Target, a protein-disulfide isomerase from Halobacteria: MTERTSTTRRGFLVSGAVAGSVGLAGCGALSRGGTKTTVDPDAETLPTPVRGDSNADVTVMAFEDYVCGHCATFVLDHLPDLISEYVEPGTVRYEHHDFPLPLSDESWRAPNAARAVQDTVGEDAFWEFSHGLYENQSDLGPSLYETLAEEVGADPETVRSAAVDETYETTVVADRQYGDSLGVDSTPTVFVNGNALGRYDFETVSQAVDDAL

Starting design, a 70-residue minibinder: MKLTDEELVKLNQKAYEILQKKSRENPEKYGELYDKMHSMIQQYYNVDDLTDEEKEELAEFAEKVIEELQ

The two are predicted to dock like this:
């Protein structure tokens, strides 16, 4: 039952159709649930986490929020089949992109924790940690970040502190602003070779990948 | 009483957390309501663009979730 919900309004909420300030996000201001955040656009960021052959003919990007229940469905129920059928054989390069929504403080903290794992351990640990966040989505918070950090060989206090202090905010904001520039206004949003899909289930993504080959 | 934008977002975050937990516990009963709230809360992405009427409706929805399900 996966279906991309158009952010075109419910009957009374008309503003979502403006594409969530896509054209306005290019200069370093970001609204975080009614509070504007400005980040230095020249600050260094971590590289996009990538799985698969960097030279694959097809790129799949997913914009995700670790608090989002639909993102957990995508990552836990659909992505493993995409990984085994397309990423492992070298057909698809898969990119993770952070897109924190105003769902919870953990929408911002969780990606900071994951980026700390990426920075201090590496991308294999990032993917394991990221998957663990979705598996334990009901428990998102500093205690979970410590537990998962230990499991992937990261220092628990470093990962916890990164989440609470948002140490990797510049990286997360860069991803959010990139998604804004592409018209992302909901999670998960999946792109195949730069074309946004209307749904995120395995069959829809698989068909788009096959068509792009 | 009229909430600030920040207060409105926090109110809806609280309601979202409660409803998400209920939906995990009983998806047959709460899954549709969770999907509806998830769709609505994404609108806060640009809360500055919402009308006062839209903000009031979001606040009322969130308050009802909190009152009835917490």
């Amino acid at each position: 039952m996966t279906e991309r919900t158009s952010t075109t309004r419910r009957g009374f909420l008309v503003s979502g159709a403006v594409a969530g300030s896509v054209g306005l996000a290019g200069c370093g201001a970001l609204s975080r649930g009614g509070t504007k955040t400005t980040v230095d656009p020249d600050a260094e960021t971590l590289p996009t986490p990538v799985r698969g052959d960097s030279n694959a003919d097809v790129t799949v990007m997913a914009f995700e929020d670790y608090v989002c229940g639909h993102c957990a469905t995508f990552v836990l129920d659909h992505l493993p089949d995409l990984i085994s059928e397309y990423v492992e054989p070298g057909t698809v390069r898969y990119e993770h992109h952070d897109f924190p929504l105003p769902l919870s403080d953990e929408s911002w903290r969780a990606p900071n924790a994951a980026r700390a794992v990426q920075d201090t351990v590496g991308e294999d640990a990032f993917w394991e940690f990221s998957h663990g966040l979705y598996e334990n989505q009901s428990d998102l918070g500093p205690s979970l970040y410590e537990t998962l950090a230990e499991e992937v060989g990261a220092d628990p206090e470093t990962v916890r502190s990164a989440a609470v202090d948002e140490t990797y905010e510049t990286t997360v904001v860069a991803d959010r602003q990139y998604g804004d520039s592409l018209g992302v206004d909901s999670t998960p949003t999946v792109f195949v070779n730069g074309n946004a899909l209307g749904r995120y289930d395995f069959e829809t993504v698989s068909q788009a990948v096959d068509d792009a080959l | 009483m009229k909430l600030t934008d920040e207060e409105l977002v926090k109110l809806n975050q609280k309601a979202y957390e409660i409803l998400q937990k209920k939906s995990r516990e009983n998806p047959e009963k709460y899954g549709e309501l969770y999907d509806k709230m998830h769709s609505m809360i994404q609108q806060y992405y640009n809360v500055d663009d919402l009308t006062d009427e839209e903000k009031e409706e979001l606040a009322e929805f969130a308050e009802k979730v909190i009152e009835e399900l917490q």

The site centres on the target loop L101–S104, with its hydrophobic L101, P102 and L103, and on the neighbouring stretch V67–H70. Polar target residues, including D105, Q137 and R176, lie around them. The binder meets this surface mainly through its first two helices.

All structures and outcomes here are computed, and none has been measured. Each variant is made from, and compared with, the working design, meaning the best one so far.

## Variant 1

What does Q42R+E57D do to the starting design?

Prediction: The variant is far inferior by the score. Binder Q42, in helix 2, rests against target L101 and S186, while binder E57, in helix 3, has no lasting contact. After the swaps, the binder cannot be placed reliably. Position 42 is the likelier cause, though neither swap is tested alone.

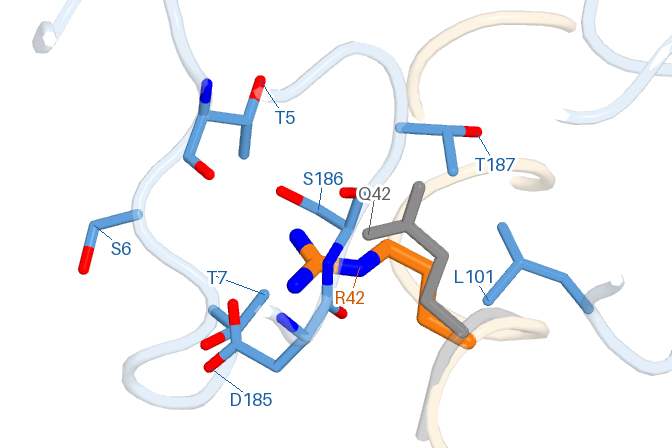
Q42R overlaid on the earlier pose near target L101, D185 and S186, with the old side chain gray, the new one orange and target residues blue. Here and below, any dashes link polar atoms that lie close in one sampled model; the text follows the consensus of the predictions, so the two can differ.

## Variant 2

How does Q13K, in helix 1, fare?

Prediction: The modelled interface deteriorates sharply. Binder Q13 hydrogen-bonds to the backbone of target P102 and lies against L103 and S104. With lysine, no dependable pose emerges. A neutral amide probably fits this loop better than a longer, charged side chain.

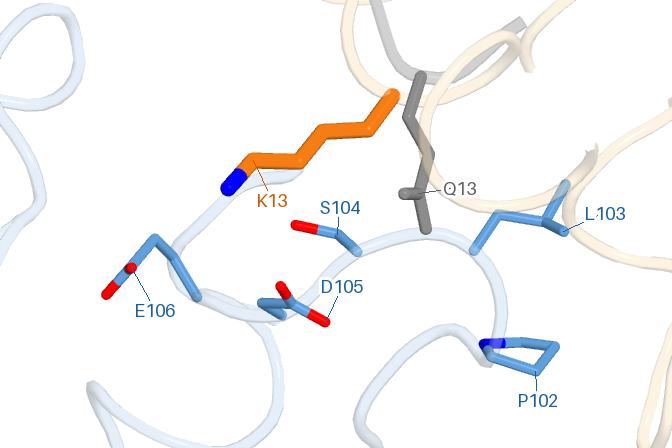
Q13K beside target P102, L103 and S104.

## Variant 3

What follows from R24T+Q42K?

Prediction: The predicted effect is strongly negative. Binder R24, in helix 1, hydrogen-bonds to target Q137 and touches S138, and binder Q42 meets target L101 and S186. The variant's placement is uncertain. A second setback with a positive charge at 42 suggests that it is unwelcome, although R24T may contribute.

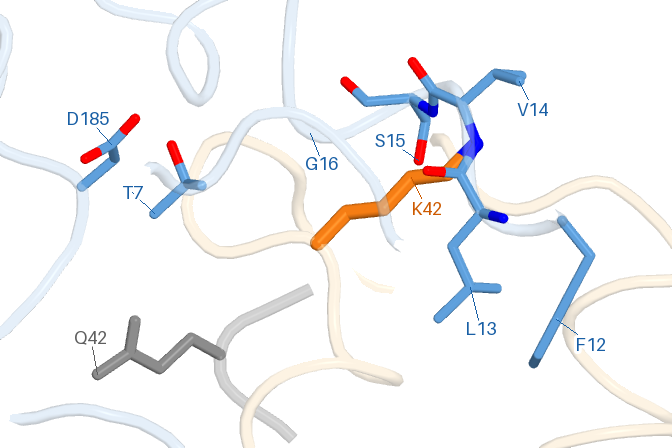
Q42K overlaid on the earlier pose, with target F12, L13 and D185.

## Variant 4

Does Y45W, in helix 2, make a difference?

Prediction: The score is about level, so Y45 stays. The tyrosine leans on target R176 and hydrogen-bonds to D180. Tryptophan keeps the first contact, loses the second and reaches target P102, suggesting that the ring matters more than the hydroxyl.

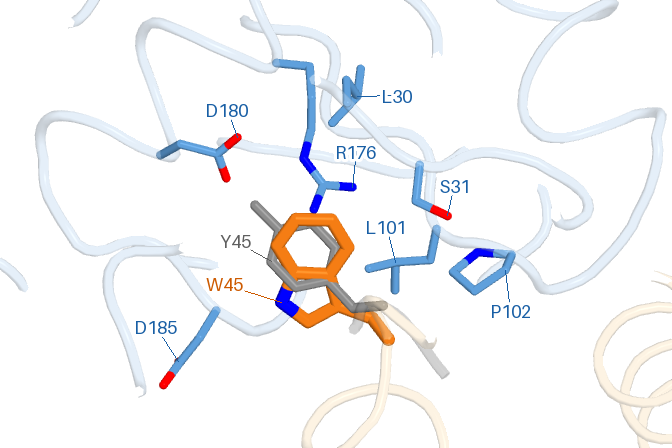
Y45W among target P102, R176 and D180.

## Variant 5

What happens with Y44L+D49K?

Prediction: The modelled interface improves greatly, and this becomes the working design. In helix 2, binder L44 keeps tyrosine's contact with target P102 and adds a hydrogen bond between its backbone and that of target G33. Binder loop position 49 has no lasting contact before or after, and binder H38 leaves target H70. The smaller leucine may let the backbones approach, but the gain belongs to the pair.

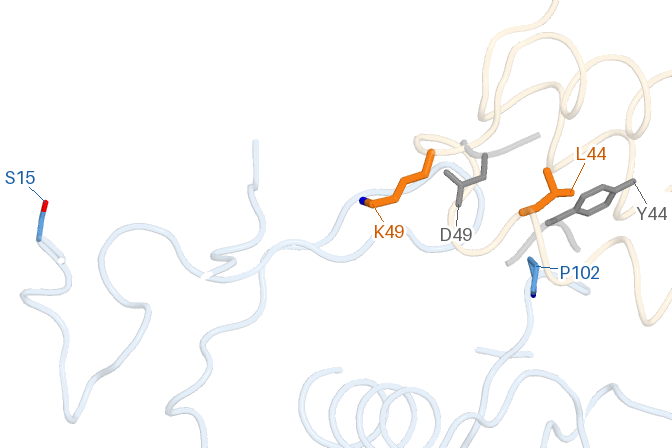
Y44L+D49K with target S15 and P102.

## Variant 6

How does Q13I+Y45H compare?

Prediction: It is predicted to bind far more weakly. In the working design, Q13 bonds to target P102, while Y45 touches target R32, P102 and R176 and bonds through its backbone to target S31 and G33. The variant has no reliable pose. Isoleucine cannot supply glutamine's hydrogen bond and histidine offers a smaller ring, so either could be responsible.

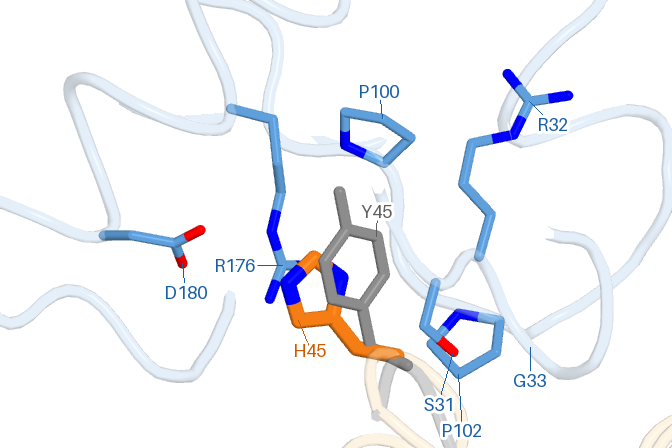
Y45H overlaid on the earlier pose near target R32, P102 and R176.

## Variant 7

What about Q13S+Y45Q at the same positions?

Prediction: This pair is inferior by the score. Binder S13 bonds to the backbone of target L103 instead of P102. Binder Q45 gives up target S31–G33, touches L101 and P102, and bonds to R176 and the D185 backbone. The binder shifts, breaking its K10 salt bridge to target D105 and its L44 bond to target G33. The new bonds apparently do not compensate.

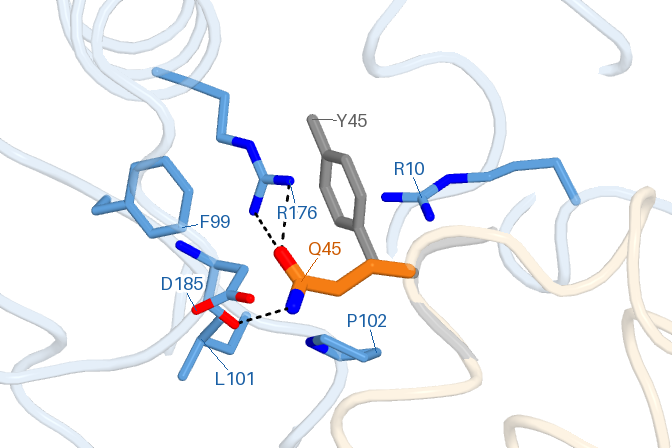
Y45Q near target L101, P102, R176 and D185, with the old binder overlaid on the new pose.

## Variant 8

What is the effect of H38V, in helix 2?

Prediction: The predicted effect is negative. Histidine touches target C68, whereas valine finds no steady partner, and binder Q13, L44 and Y45 lose hydrogen bonds. New contacts from binder Y16 and R24 do not offset this. Valine may be too short to reach the target.

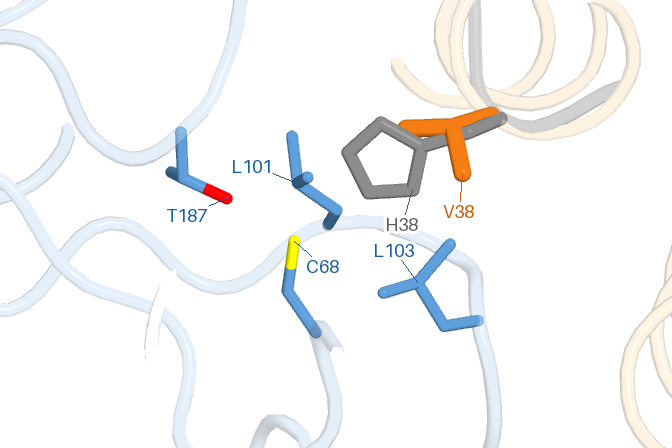
H38V facing target C68, L101 and L103.

## Variant 9

Where does D35L+Y45E rank?

Prediction: It is far inferior to the working design. The swaps remove the helix 2 aspartate that bonds to target H70 and the ring lying against target R32, P102 and R176. No trustworthy pose remains, so the two losses cannot be weighed separately.

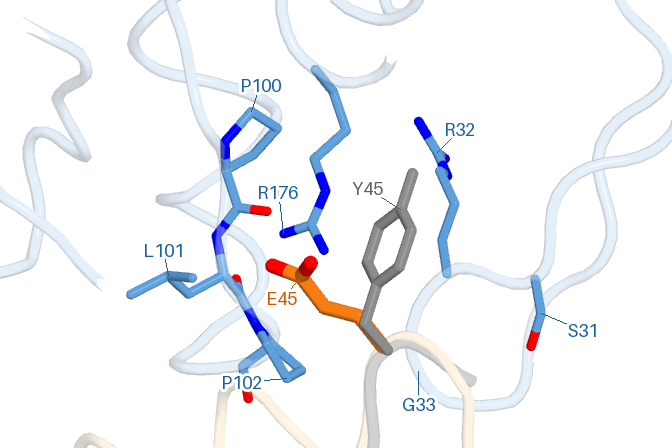
Y45E overlaid on the earlier pose near target R32, P102 and R176.

## Variant 10

How does the interface respond to Y16W+L44F?

Prediction: It deteriorates severely in the model. In helix 1, binder W16 extends tyrosine's contact with target L103 to V67 and C68. Binder F44 keeps target P102 but loses the G33 bond. The pose moves, giving binder Q20, H38 and Q42 new contacts while separating V9, K10 and R24 from target G33, D105 and Q137. Extra bulk at either position may displace the helices.

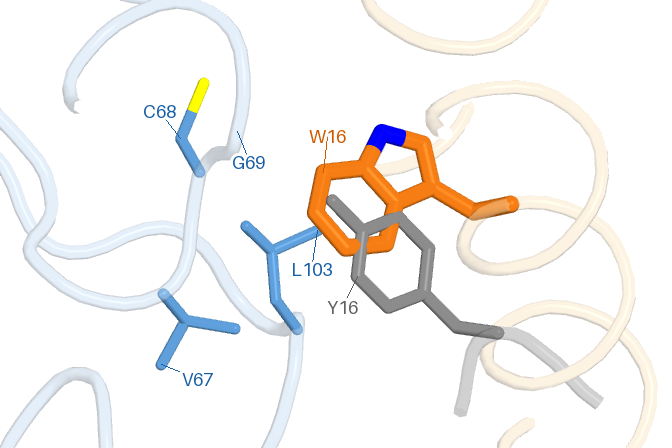
Y16W beside target V67, C68 and L103.

## Variant 11

Does R24K change anything?

Prediction: The predicted effect is neutral, and R24 is retained. Lysine loses arginine's hydrogen bond to target Q137, and binder V47 parts from target G33. Both contacts appear dispensable.

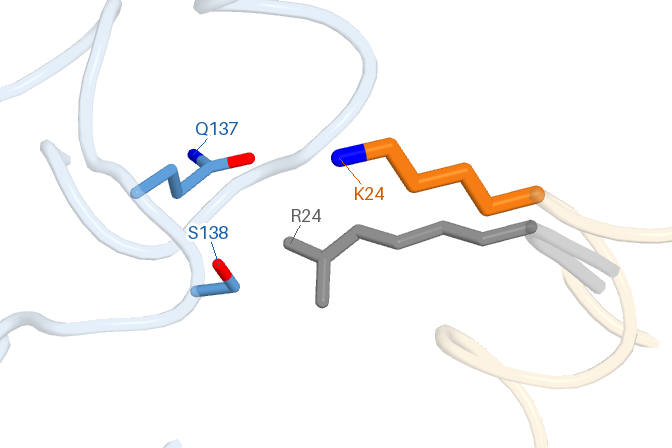
R24K near target Q137 and S138.

## Variant 12

What does I41M do in helix 2?

Prediction: The variant is predicted to bind more tightly and becomes the working design. Isoleucine touches target P102 and L103, methionine only L103. Binder R24 gains target S138, while binder D48 loses target S31 and K36. Flexible methionine may fit more comfortably, but the contacts alone do not explain the gain.

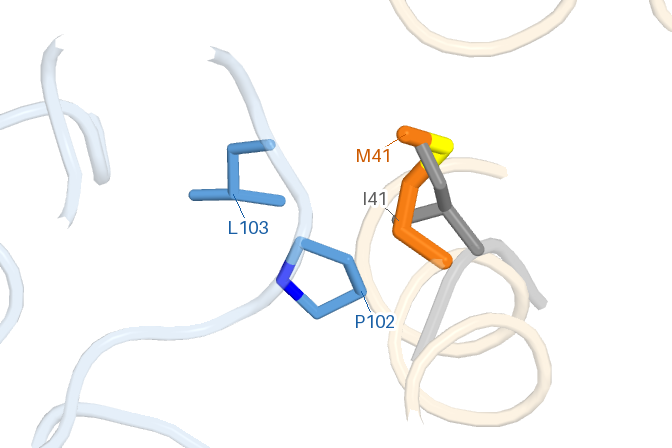
I41M at target P102 and L103, with the old binder overlaid on the new pose.

## Variant 13

What comes of S23W+H38L?

Prediction: The variant is superior by the score, and both swaps are carried forward. In helix 1, binder W23 reaches target G69, where serine had no steady contact. Binder L38 keeps histidine's contacts with target C68 and L103 but drops its bond to the T187 backbone. Binder Y16 gains a bond to target V67, and binder Y34 meets target H70. Broader nonpolar coverage plausibly helps, though neither swap is isolated.

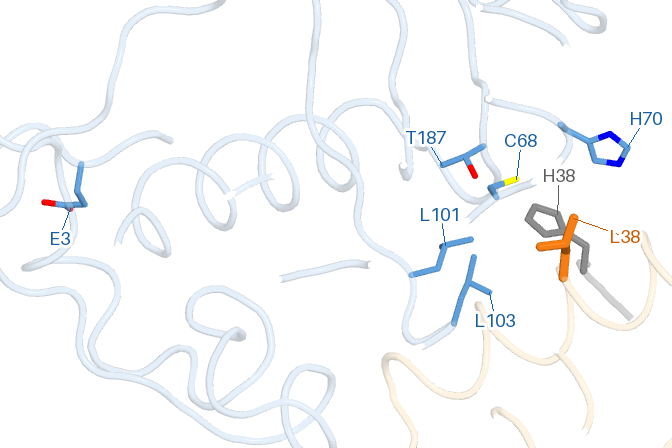
H38L among target C68, L103 and T187.

## Variant 14

How does Q13A+L44Y fare?

Prediction: Much weaker binding is expected. Binder A13 retains only target S104, losing L103 and the P102 hydrogen bond. Binder Y44 presses on target P102, which leucine now only grazes, and the pose changes. Both swaps echo earlier setbacks involving loss of Q13 or a ring at 44, so both may contribute.

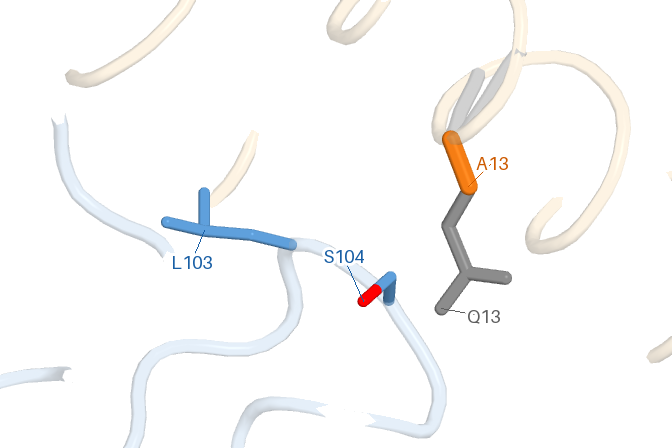
Q13A at target L103 and S104, with the old binder overlaid on the new pose.

## Variant 15

What does removing a hydroxyl through Y45F do?

Prediction: The score is essentially unchanged, and Y45 stays. Phenylalanine preserves the contacts with target R32, G33, P102 and R176 and adds L30, S31 and W108. As with tryptophan, a large ring seems sufficient, and the extra contacts bring no clear benefit.

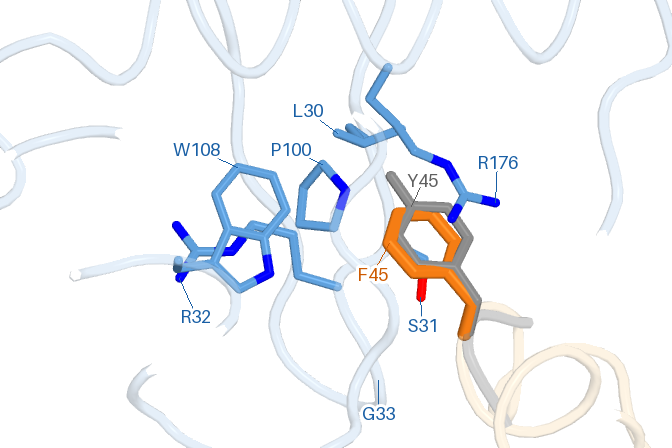
Y45F among target S31, R32, W108 and R176.

## Variant 16

How does M41F compare?

Prediction: The modelled interface deteriorates. Phenylalanine touches target P102 as well as methionine's partner L103, and binder L44 and Y45 also gain contacts. These gains do not explain the decline, though a rigid ring may fit the loop less well than a flexible chain.

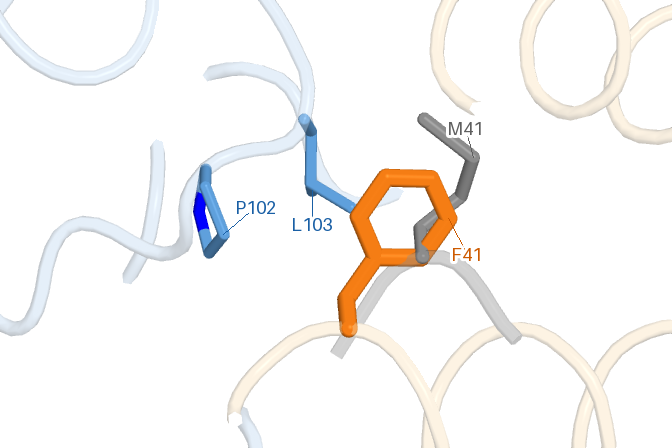
M41F beside target P102 and L103.

## Variant 17

What is the effect of E6R+K49L?

Prediction: Predicted binding is about the same, and neither swap is kept. In helix 1, binder R6 grazes target T35, where glutamate had no steady partner. Binder L49 loses lysine's faint contact with target V22. Both positions appear peripheral.

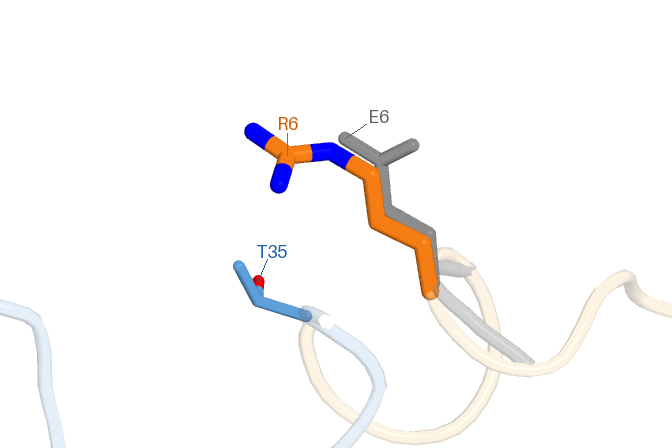
E6R near target T35, with the old binder overlaid on the new pose.

## Variant 18

What happens with Y45P+D48P?

Prediction: The predicted effect is negative. Binder P45 touches target S31 and P102 but loses R32, R176 and the G33 bond. Binder loop position 48 has no steady contact either way. As the pose moves, binder L38 leaves target C68, and binder Q42 trades target L101 and R176 for a bond to the D185 backbone. The missing aromatic ring or either proline's backbone constraint could be responsible.

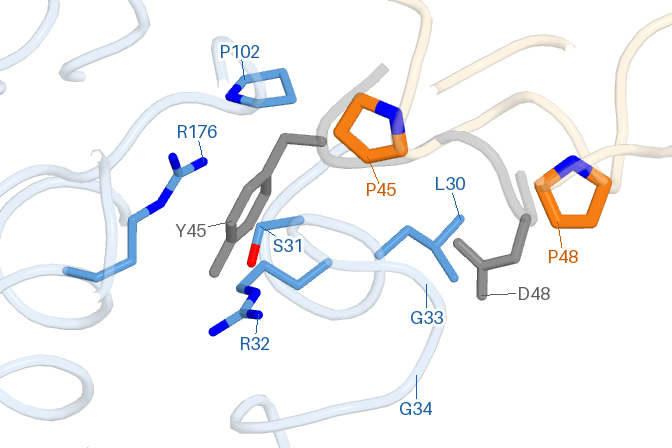
Y45P+D48P with target S31, G33, P102 and R176.

## The resulting design

The best design carries S23W+H38L+I41M+Y44L+D49K and is far superior to the start by the score, with a confidently modelled interface.

Its sequence: MKLTDEELVKLNQKAYEILQKKWRENPEKYGELYDKMLSMMQQLYNVDKLTDEEKEELAEFAEKVIEELQ

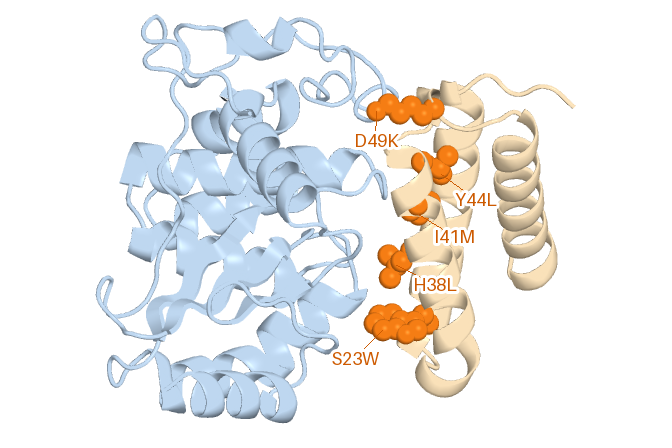
The final complex, with the target pale blue, the binder pale orange and side chains that differ from the start as orange spheres.

## What this target wants

The predictions favor a binder that covers target P102, L103 and C68 with nonpolar side chains and hydrogen-bonds to the nearby backbone. Glutamine is preferred at binder position 13, where every variant with a replacement is inferior, though only Q13K is tested alone. Binder Y16 and Q20 bond to the backbone of target V67, and binder Y34 to that of target G69. Binder K10 and D35 pair with target D105 and H70.

Elsewhere on the binder, the predictions favor flexible methionine at 41, neutral glutamine at 42 and a large aromatic ring at 45, where tyrosine, phenylalanine and tryptophan are comparable. Leucine at 38, tryptophan at 23 and leucine at 44 are also favored, on evidence from paired swaps. Positions 6 and 49 appear tolerant, and 24 accepts lysine.

The predictions argue against valine at 38 and phenylalanine at 41. Less directly, they also disfavor a positive charge at 42, an aromatic ring at 44 and loss of the large ring at 45.